Engineer: A phenylalanine, the second of an adjacent pair on a helix, stands out at this site on a protein from Arcicella, annotated as a staphylococcal protein. The target sequence, possibly a single domain, is: METSMSNTRIFFLVQQYHEMMSDNMQYIQEGIILLKQHFIQGTKTEELEKIEDELSSLHEQHTQNIYTCLQIKQAYLTDNKIIMNQLNQIFCMIECSIFRAECDFRRLIKRISE

The starting antibody Fv is: VH: EVQLVESGGGLIQPGGSLRLSCVVSGFIIRGRSGSWIRQAPGKGLEWVSVIGYEGETFYADSVKGRFTISRDSSQNTLYLQMNSLRAEDTAVYYCARGANLFSAWGQGTLVTVSS VL: DIQMTQSPSPLSASVGDRVTITCQASQDVSFFLNWYQQKPGKAPKLLIHDATFLAAGVPSRFSGSGSGTDFTFTISSLQPEDIATYYCQQYVTDSNTFGGGTKVEIK

Computed backbone of the complex, before any changes:
């Protein structure tokens, strides 16, 4: 049996990632709204269209990752054995997706402020 | 950027009470769990308490029953109510974002418990 | 509870030296170990999470390795601004446990 993390720590770890993705999803939605407003009032550039496409893809990915986190949390409440390697792989993917969304949002803000 | 600012520290007699506040601000918010970590003068770090997004709380054994962590989401503020204070509670108290990984910290507020 | 033992403490080194700090857990903590830097009079700062991953904005001269009970934190080329106390922290048990800290000084 792999190293067992306490039920409390696993619960808060999964919750922390769920919260981070939920906040990041709101951030993505605000970015898409800003882009659409900019396209009405400004010039629709190829760079901004690529940022919009990536943010939309990340929004979908975050939706799936949130669902996965809720499933893990529910499964943990009913059966508290979880394989740590599988958890680490999922959380690494979530970290990468959050980082990319932050980068895209920073690029968006810089571009529309010009 | 995320900023955490603690307040409410001070000098108090043993058996007294204090409430610490931690006002959170920032453009990008990661994680909604909040923690308190303390550091006695010249000593290392000691985790004190955590509150989760849905209000779940947990405490270190050294403070259980005496300290209460809470949150006011409308004011984006984390609290630590400290009752029945003891000399060994003397420390700088930090608030931090997170429950397991503490990626953002305040600058701390000093609590001194002395006769 | 899990005891976290750091060594050496304290540590003196010259600018440019490779600095290595170890953290030993009394029980298996898998990869659930973080490293923090605390400069005098300042709050701690997360440098390494989950044994090996650099936190955002952390210089590449910092690295972490290990799993289970034995962990290593390395500064590949010590800089003057790296004067600080470094803490490991496990998050496997209900109470997070920090190591006692390793103070790094410049000779």

Analyst: That residue is target Phe12. Numbering is sequential along each chain, and binder residues are marked heavy or light. Structures and changes in binding alike are computed, not measured.

Engineer: Does the design with heavy Gly98His and light Asp94Tyr hold the target more tightly than the start?

Analyst: Seemingly not; its predicted grip loosens. Both mutations lie in CDR3 loops, but neither design settles into a reliable pose, so no contact explains the loss.

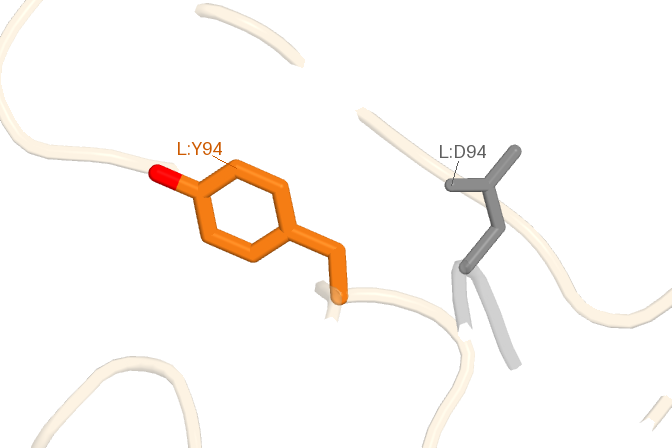
Light Asp94Tyr, old side chain gray and new orange, with the old binder overlaid on the new pose and no target residue (blue elsewhere) near enough to draw. The close-ups each come from a single predicted structure, whose polar contacts are dashed; the description keeps to bonds found in a majority of the models.

Engineer: How do heavy Arg32Tyr, Glu54Asp and Gly98Gln change binding?

Analyst: They erode predicted binding. Each heavy CDR takes a mutation, and the placement remains too uncertain to say why. The start is still the working design.

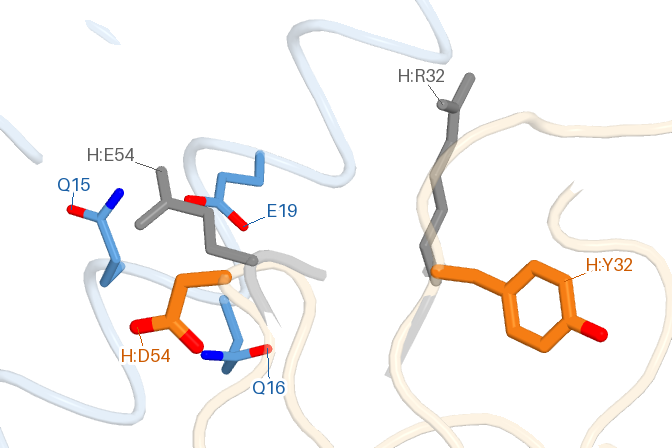
Heavy Arg32Tyr and Glu54Asp with target Gln15, Gln16 and Glu19, the old binder overlaid on the new pose.

Engineer: Do heavy Glu54Tyr and Asn100Trp with light Phe32Ile make a stronger binder?

Analyst: No, weaker by prediction. CDR-H2 and CDR-H3 gain aromatic side chains and CDR-L1 loses one, but there is still no dependable interface to interpret.

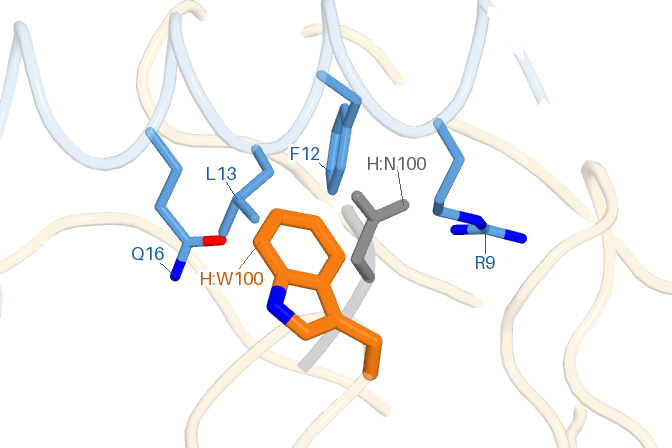
Heavy Asn100Trp with target Arg9, Phe12, Leu13 and Gln16.

Engineer: Do heavy Phe27Thr and Ser33Arg with light Asn96Asp tighten the hold?

Analyst: Apparently not; the modelled hold slackens. CDR-H1 and CDR-L3 each gain a charge, with no trustworthy pose to reveal the cause. The start stays.

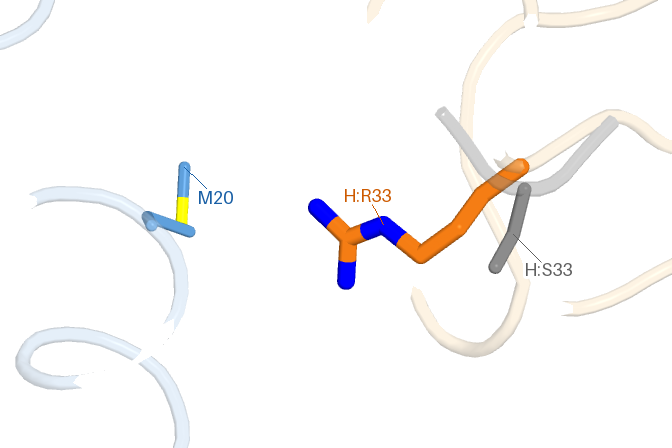
Heavy Ser33Arg with target Met20, the old binder overlaid on the new pose.

Engineer: Briefly, what do heavy Asn100Val and Leu101Phe do?

Analyst: They boost predicted binding, giving a new working design. A credible pose appears, with both CDR-H3 residues resting against target Leu13 and Gln16 and hydrogen bonding to that glutamine through their backbones. Heavy Phe101 also reaches target Met20. A nonpolar valine and a broad ring plausibly suit this partly hydrophobic helix face, though their contributions cannot be separated.

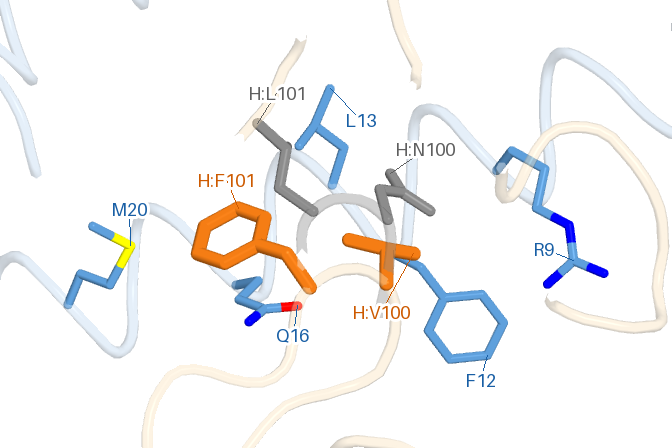
Heavy Asn100Val and Leu101Phe with target Phe12, Leu13, Gln16 and Met20.

Engineer: Is a design adding heavy Arg30Thr, Tyr53Ser and Val100Ile stronger?

Analyst: No, it is predicted to be about equivalent, so the working design stands. Heavy Ser53 adds hydrogen bonds to target Gln15, where tyrosine only packed, and heavy Glu54 gains a salt bridge to target Lys73. Heavy Ile100 keeps the backbone bond but trades packing against target Gln16 for Phe12. Heavy position 30 makes no lasting contact either way. The contacts do not explain why the added bonds bring no gain.

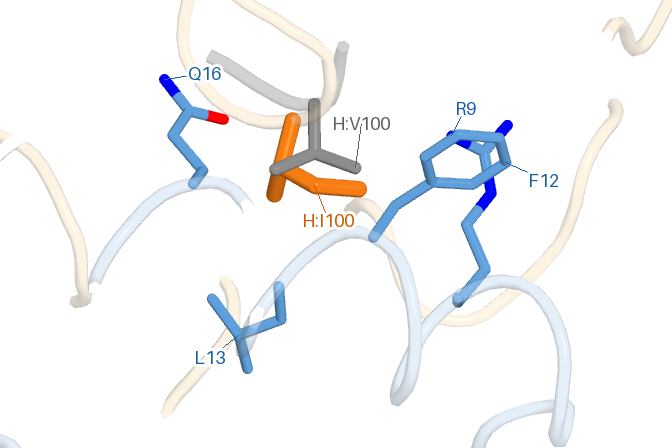
Heavy Val100Ile with target Arg9, Phe12, Leu13 and Gln16.

Engineer: Does the design with heavy Tyr53Ser and Glu56Gln plus light Phe32Tyr grip more tightly?

Analyst: Seemingly yes, by a large predicted margin, and it becomes the working design. The pose shifts. Light Phe32 lay against target Leu13 and Met84; the tyrosine meets target Met5, Leu13 and Glu95, hydrogen bonding to the glutamate, a natural partner for a hydroxyl. Heavy Ser53 and the backbone of heavy Glu54 bond to target Gln15, while heavy position 56 moves from target Phe12 to Phe11. These gains may outweigh heavy Phe101 leaving target Met20, but the credit is shared.

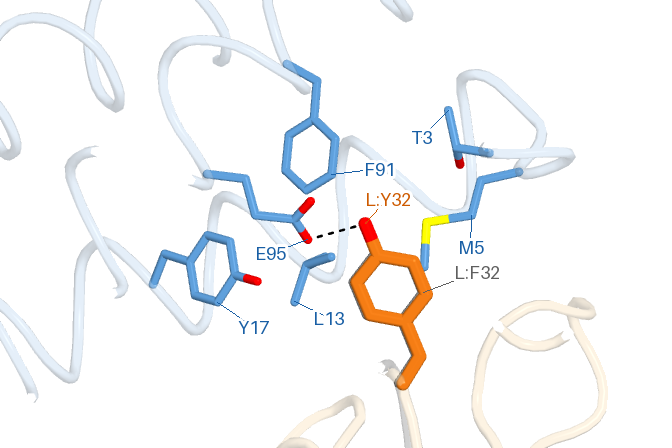
Light Phe32Tyr with target Met5, Leu13, Tyr17, Phe91 and Glu95, the old binder overlaid on the new pose.

Engineer: How do heavy Gly52Glu and Ala99Gly with light Tyr91His affect binding?

Analyst: They reduce computed binding and are dropped. Heavy Glu52 packs against target Phe12 and Gln15, which glycine only grazed, and bonds to the latter. However, heavy position 99 loses target Phe12, and light position 91 exchanges target Leu13 for a backbone bond to Arg9. The binder shifts, breaking bonds from heavy Ser33 to target Glu19 and heavy Glu54 to target Gln15. The losses probably dominate.

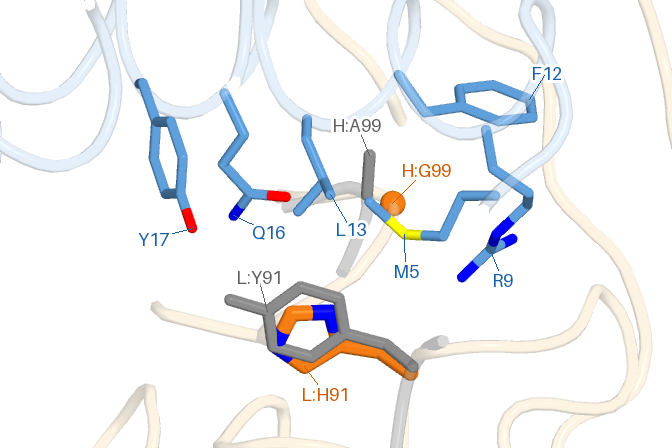
Light Tyr91His and heavy Ala99Gly with target Arg9, Phe12, Leu13 and Gln16.

Engineer: Is the design with heavy Ala99Asp and light Ala55Ser stronger?

Analyst: No, far weaker by prediction, and the pose becomes unreliable. Heavy Ala99 sat against target Phe12 and bonded to target Gln16 through its backbone, whereas light Ala55 only brushed target Arg106. Burying a carboxylate against a phenyl ring is the likelier problem, though it is not tested alone.

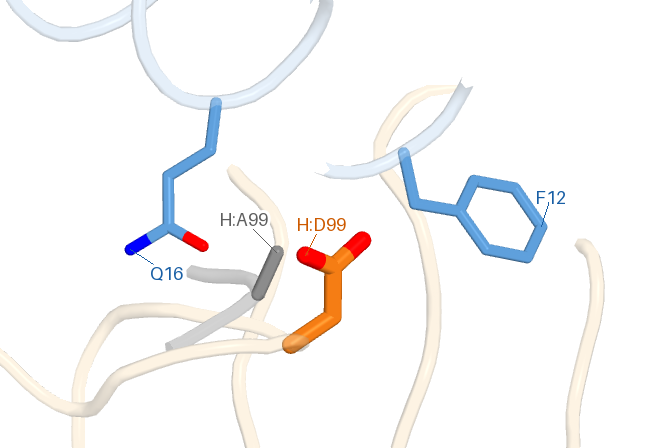
Heavy Ala99Asp with target Phe12 and Gln16.

Engineer: Do heavy Val100Tyr and Phe101Gly give a firmer hold?

Analyst: Seemingly not; the predicted hold loosens sharply, leaving no convincing pose. The previous pair covered target Arg9, Leu13 and Gln16, with both backbones bonded to the glutamine. Tyrosine may crowd that surface, while glycine removes packing and may make the loop too flexible.

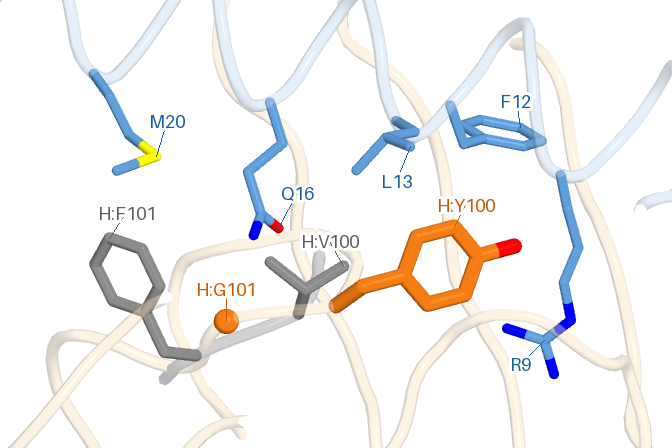
Heavy Val100Tyr and Phe101Gly with target Arg9, Phe12, Leu13, Gln16 and Met20.

Engineer: Explain what heavy Gly31Ile and Gly98Ala do to binding.

Analyst: They greatly erode it in the model, so the working design is unchanged. Heavy position 31 loses a faint contact with target Glu19, and heavy position 98 still just skims target Gln16. Yet the binder moves: heavy Phe27 reaches target Tyr27, Glu30 and Phe105, while heavy Ser53 and Glu54 lose their backbone bonds to target Gln15. Perhaps a glycine permits the earlier loop shape; the local contacts explain little.

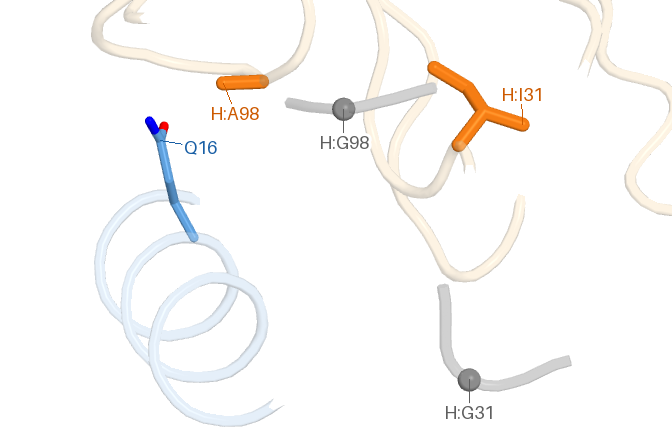
Heavy Gly98Ala and Gly31Ile with target Gln16.

Engineer: Do heavy Ala99Pro and light Tyr91Ala make a stronger binder?

Analyst: Yes, stronger as computed, and both carry forward. Proline has no backbone NH and gives up alanine's bond to target Gln16, but fits against target Phe12 and Gln16 and may stiffen CDR-H3. Light Ala91 trades target Leu13 for a backbone bond to Arg9; histidine did likewise in a losing design, so that bond guarantees nothing. Elsewhere, heavy Phe27 meets target Gln26 and Tyr27, and heavy Ser53 bonds to target Lys73, although light Asp94 loses a backbone bond to target Arg9.

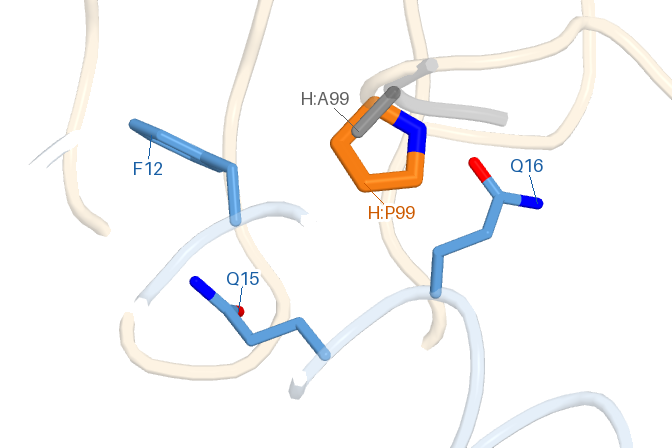
Heavy Ala99Pro with target Phe12, Gln15 and Gln16.

Engineer: Does the design with light Tyr32Gly and Phe53Leu hold on more tightly?

Analyst: Apparently not; its modelled grip is much looser. Light Tyr32 touched target Met5, Leu13 and Phe91 and bonded to Glu95, while light Phe53 covered target Phe99, Glu102 and Cys103. In a shifted pose, the glycine scarcely reaches target Arg9 and the leucine only grazes target Tyr17 and Phe91. The smaller residues presumably cannot cover what the rings did.

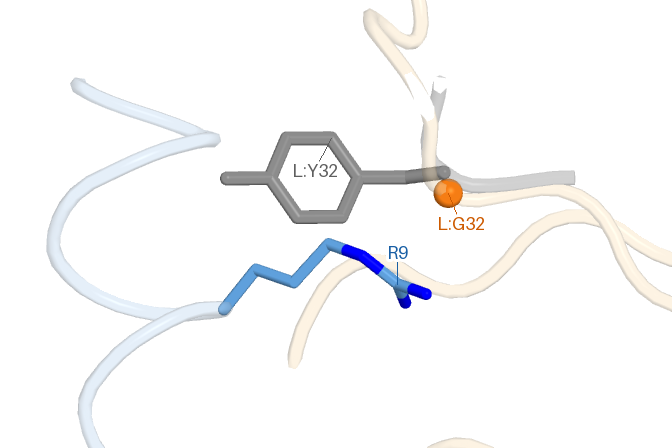
Light Tyr32Gly with target Arg9, the old binder overlaid on the new pose.

Engineer: What happens with heavy Gln56Glu and Phe101Leu plus light Tyr32Phe?

Analyst: Predicted binding falls steeply, so these reversions are discarded. Light Phe32 still finds hydrophobic partners but cannot hydrogen bond to target Glu95, which now lies near the similarly charged light Asp50. Heavy Leu101 keeps target Gln16 but loses Tyr17, heavy Glu56 adds target Phe12, and heavy Ser53 loses bonds to target Gln15 and Lys73. Lost bonds and repulsion could both contribute.

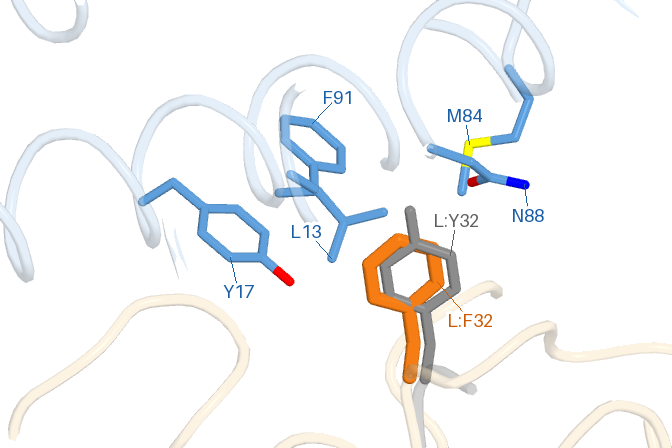
Light Tyr32Phe with target Leu13, Tyr17, Met84 and Phe91, the old binder overlaid on the new pose.

Engineer: Is the design with heavy Arg30Ser and Gly31Glu plus light Val92Phe stronger?

Analyst: Yes, it is predicted to be stronger and becomes the working design. Light Val92 hardly reached target Met5 and Arg9; phenylalanine rests against the methionine, generally a good partner for a ring. Neither mutated heavy position has a persistent contact before or after, though indirect effects are possible. Heavy Gln56 gains target Leu77, and light Phe53 and Leu54 engage target Arg106. Meanwhile heavy Phe27 leaves target Gln26 and Tyr27, and heavy Phe101 leaves target Tyr17.

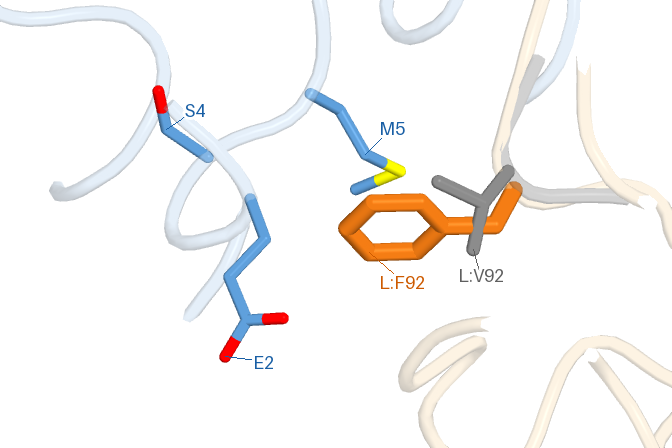
Light Val92Phe with target Glu2, Ser4 and Met5.

Engineer: Do heavy Arg32Ser, Ser33Leu and Val100Ile tighten the grip?

Analyst: Seemingly not; the predicted grip loosens greatly. Heavy Arg32 formed salt bridges to target Glu19 and Asp23, where serine manages only hydrogen bonding to the glutamate. Heavy Leu33 swaps bonds to target Glu19 for packing against Phe12 and Gln15. Heavy Arg97 takes over the salt bridges without rescuing the design. Heavy Ile100 loses packing against target Gln16, but also did so in a design that broke even, so the CDR-H1 mutations look more suspect.

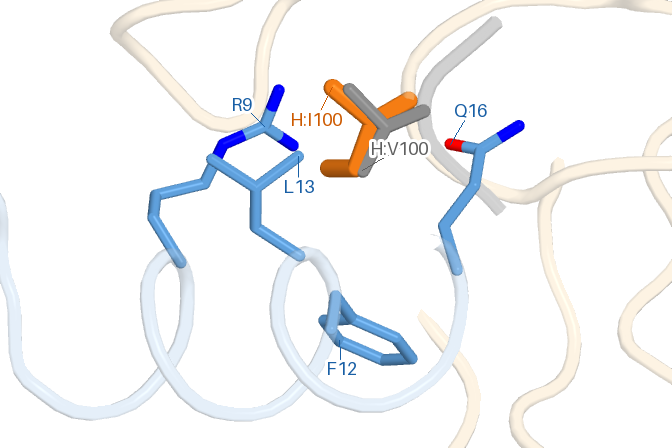
Heavy Val100Ile with target Arg9, Phe12, Leu13 and Gln16.

Engineer: Which design is best overall?

Analyst: The one carrying heavy Arg30Ser, Gly31Glu, Tyr53Ser, Glu56Gln, Ala99Pro, Asn100Val and Leu101Phe, with light Phe32Tyr, Tyr91Ala and Val92Phe. It is predicted to bind far better than the start, through a confidently modelled interface.

Its sequence is: VH: EVQLVESGGGLIQPGGSLRLSCVVSGFIISERSGSWIRQAPGKGLEWVSVIGSEGQTFYADSVKGRFTISRDSSQNTLYLQMNSLRAEDTAVYYCARGPVFFSAWGQGTLVTVSS VL: DIQMTQSPSPLSASVGDRVTITCQASQDVSFYLNWYQQKPGKAPKLLIHDATFLAAGVPSRFSGSGSGTDFTFTISSLQPEDIATYYCQQAFTDSNTFGGGTKVEIK

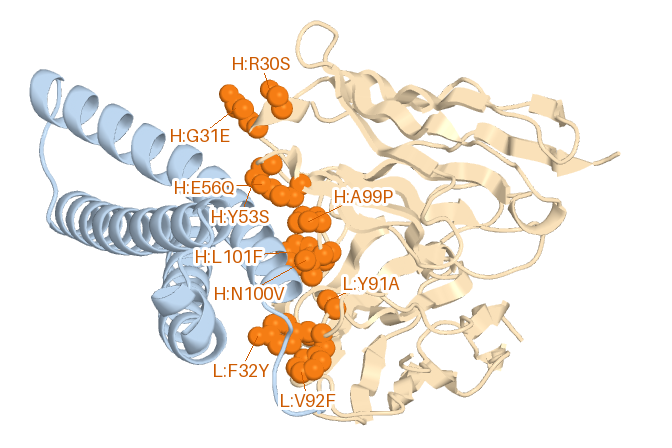
The whole final complex, target pale blue and binder pale orange, with side chains that differ from the start as orange spheres.

Engineer: What does this target want from a binder?

Analyst: Mutations came in groups, so individual preferences are inferences. At the centre, the predictions favor nonpolar heavy Pro99, Val100 and Phe101 over target Phe12, Leu13 and Gln16, with backbone bonds to the glutamine. Heavy Val50 and Phe58 also flank target Phe12.

Around that, they favor matched polar partners: positive heavy Arg32 for target Glu19 and Asp23, small hydroxyl-bearing heavy Ser33 and Ser53 for target Glu19 and Gln15, and acidic heavy Glu54 for target Lys73. Target Arg9 takes a salt bridge from light Asp94 and hydrogen bonds from neighbouring CDR-L3 residues. Aromatics suit light positions 31, 32, 53 and 92, with light Tyr32 offering a hydroxyl to target Glu95.

The predictions disfavor designs that replace heavy Gly98, put aspartate or glycine at heavy 99, put a large ring at heavy 100, strip the rings from heavy 101 or light 32 and 53, or give up the arginine and serine facing target Glu19.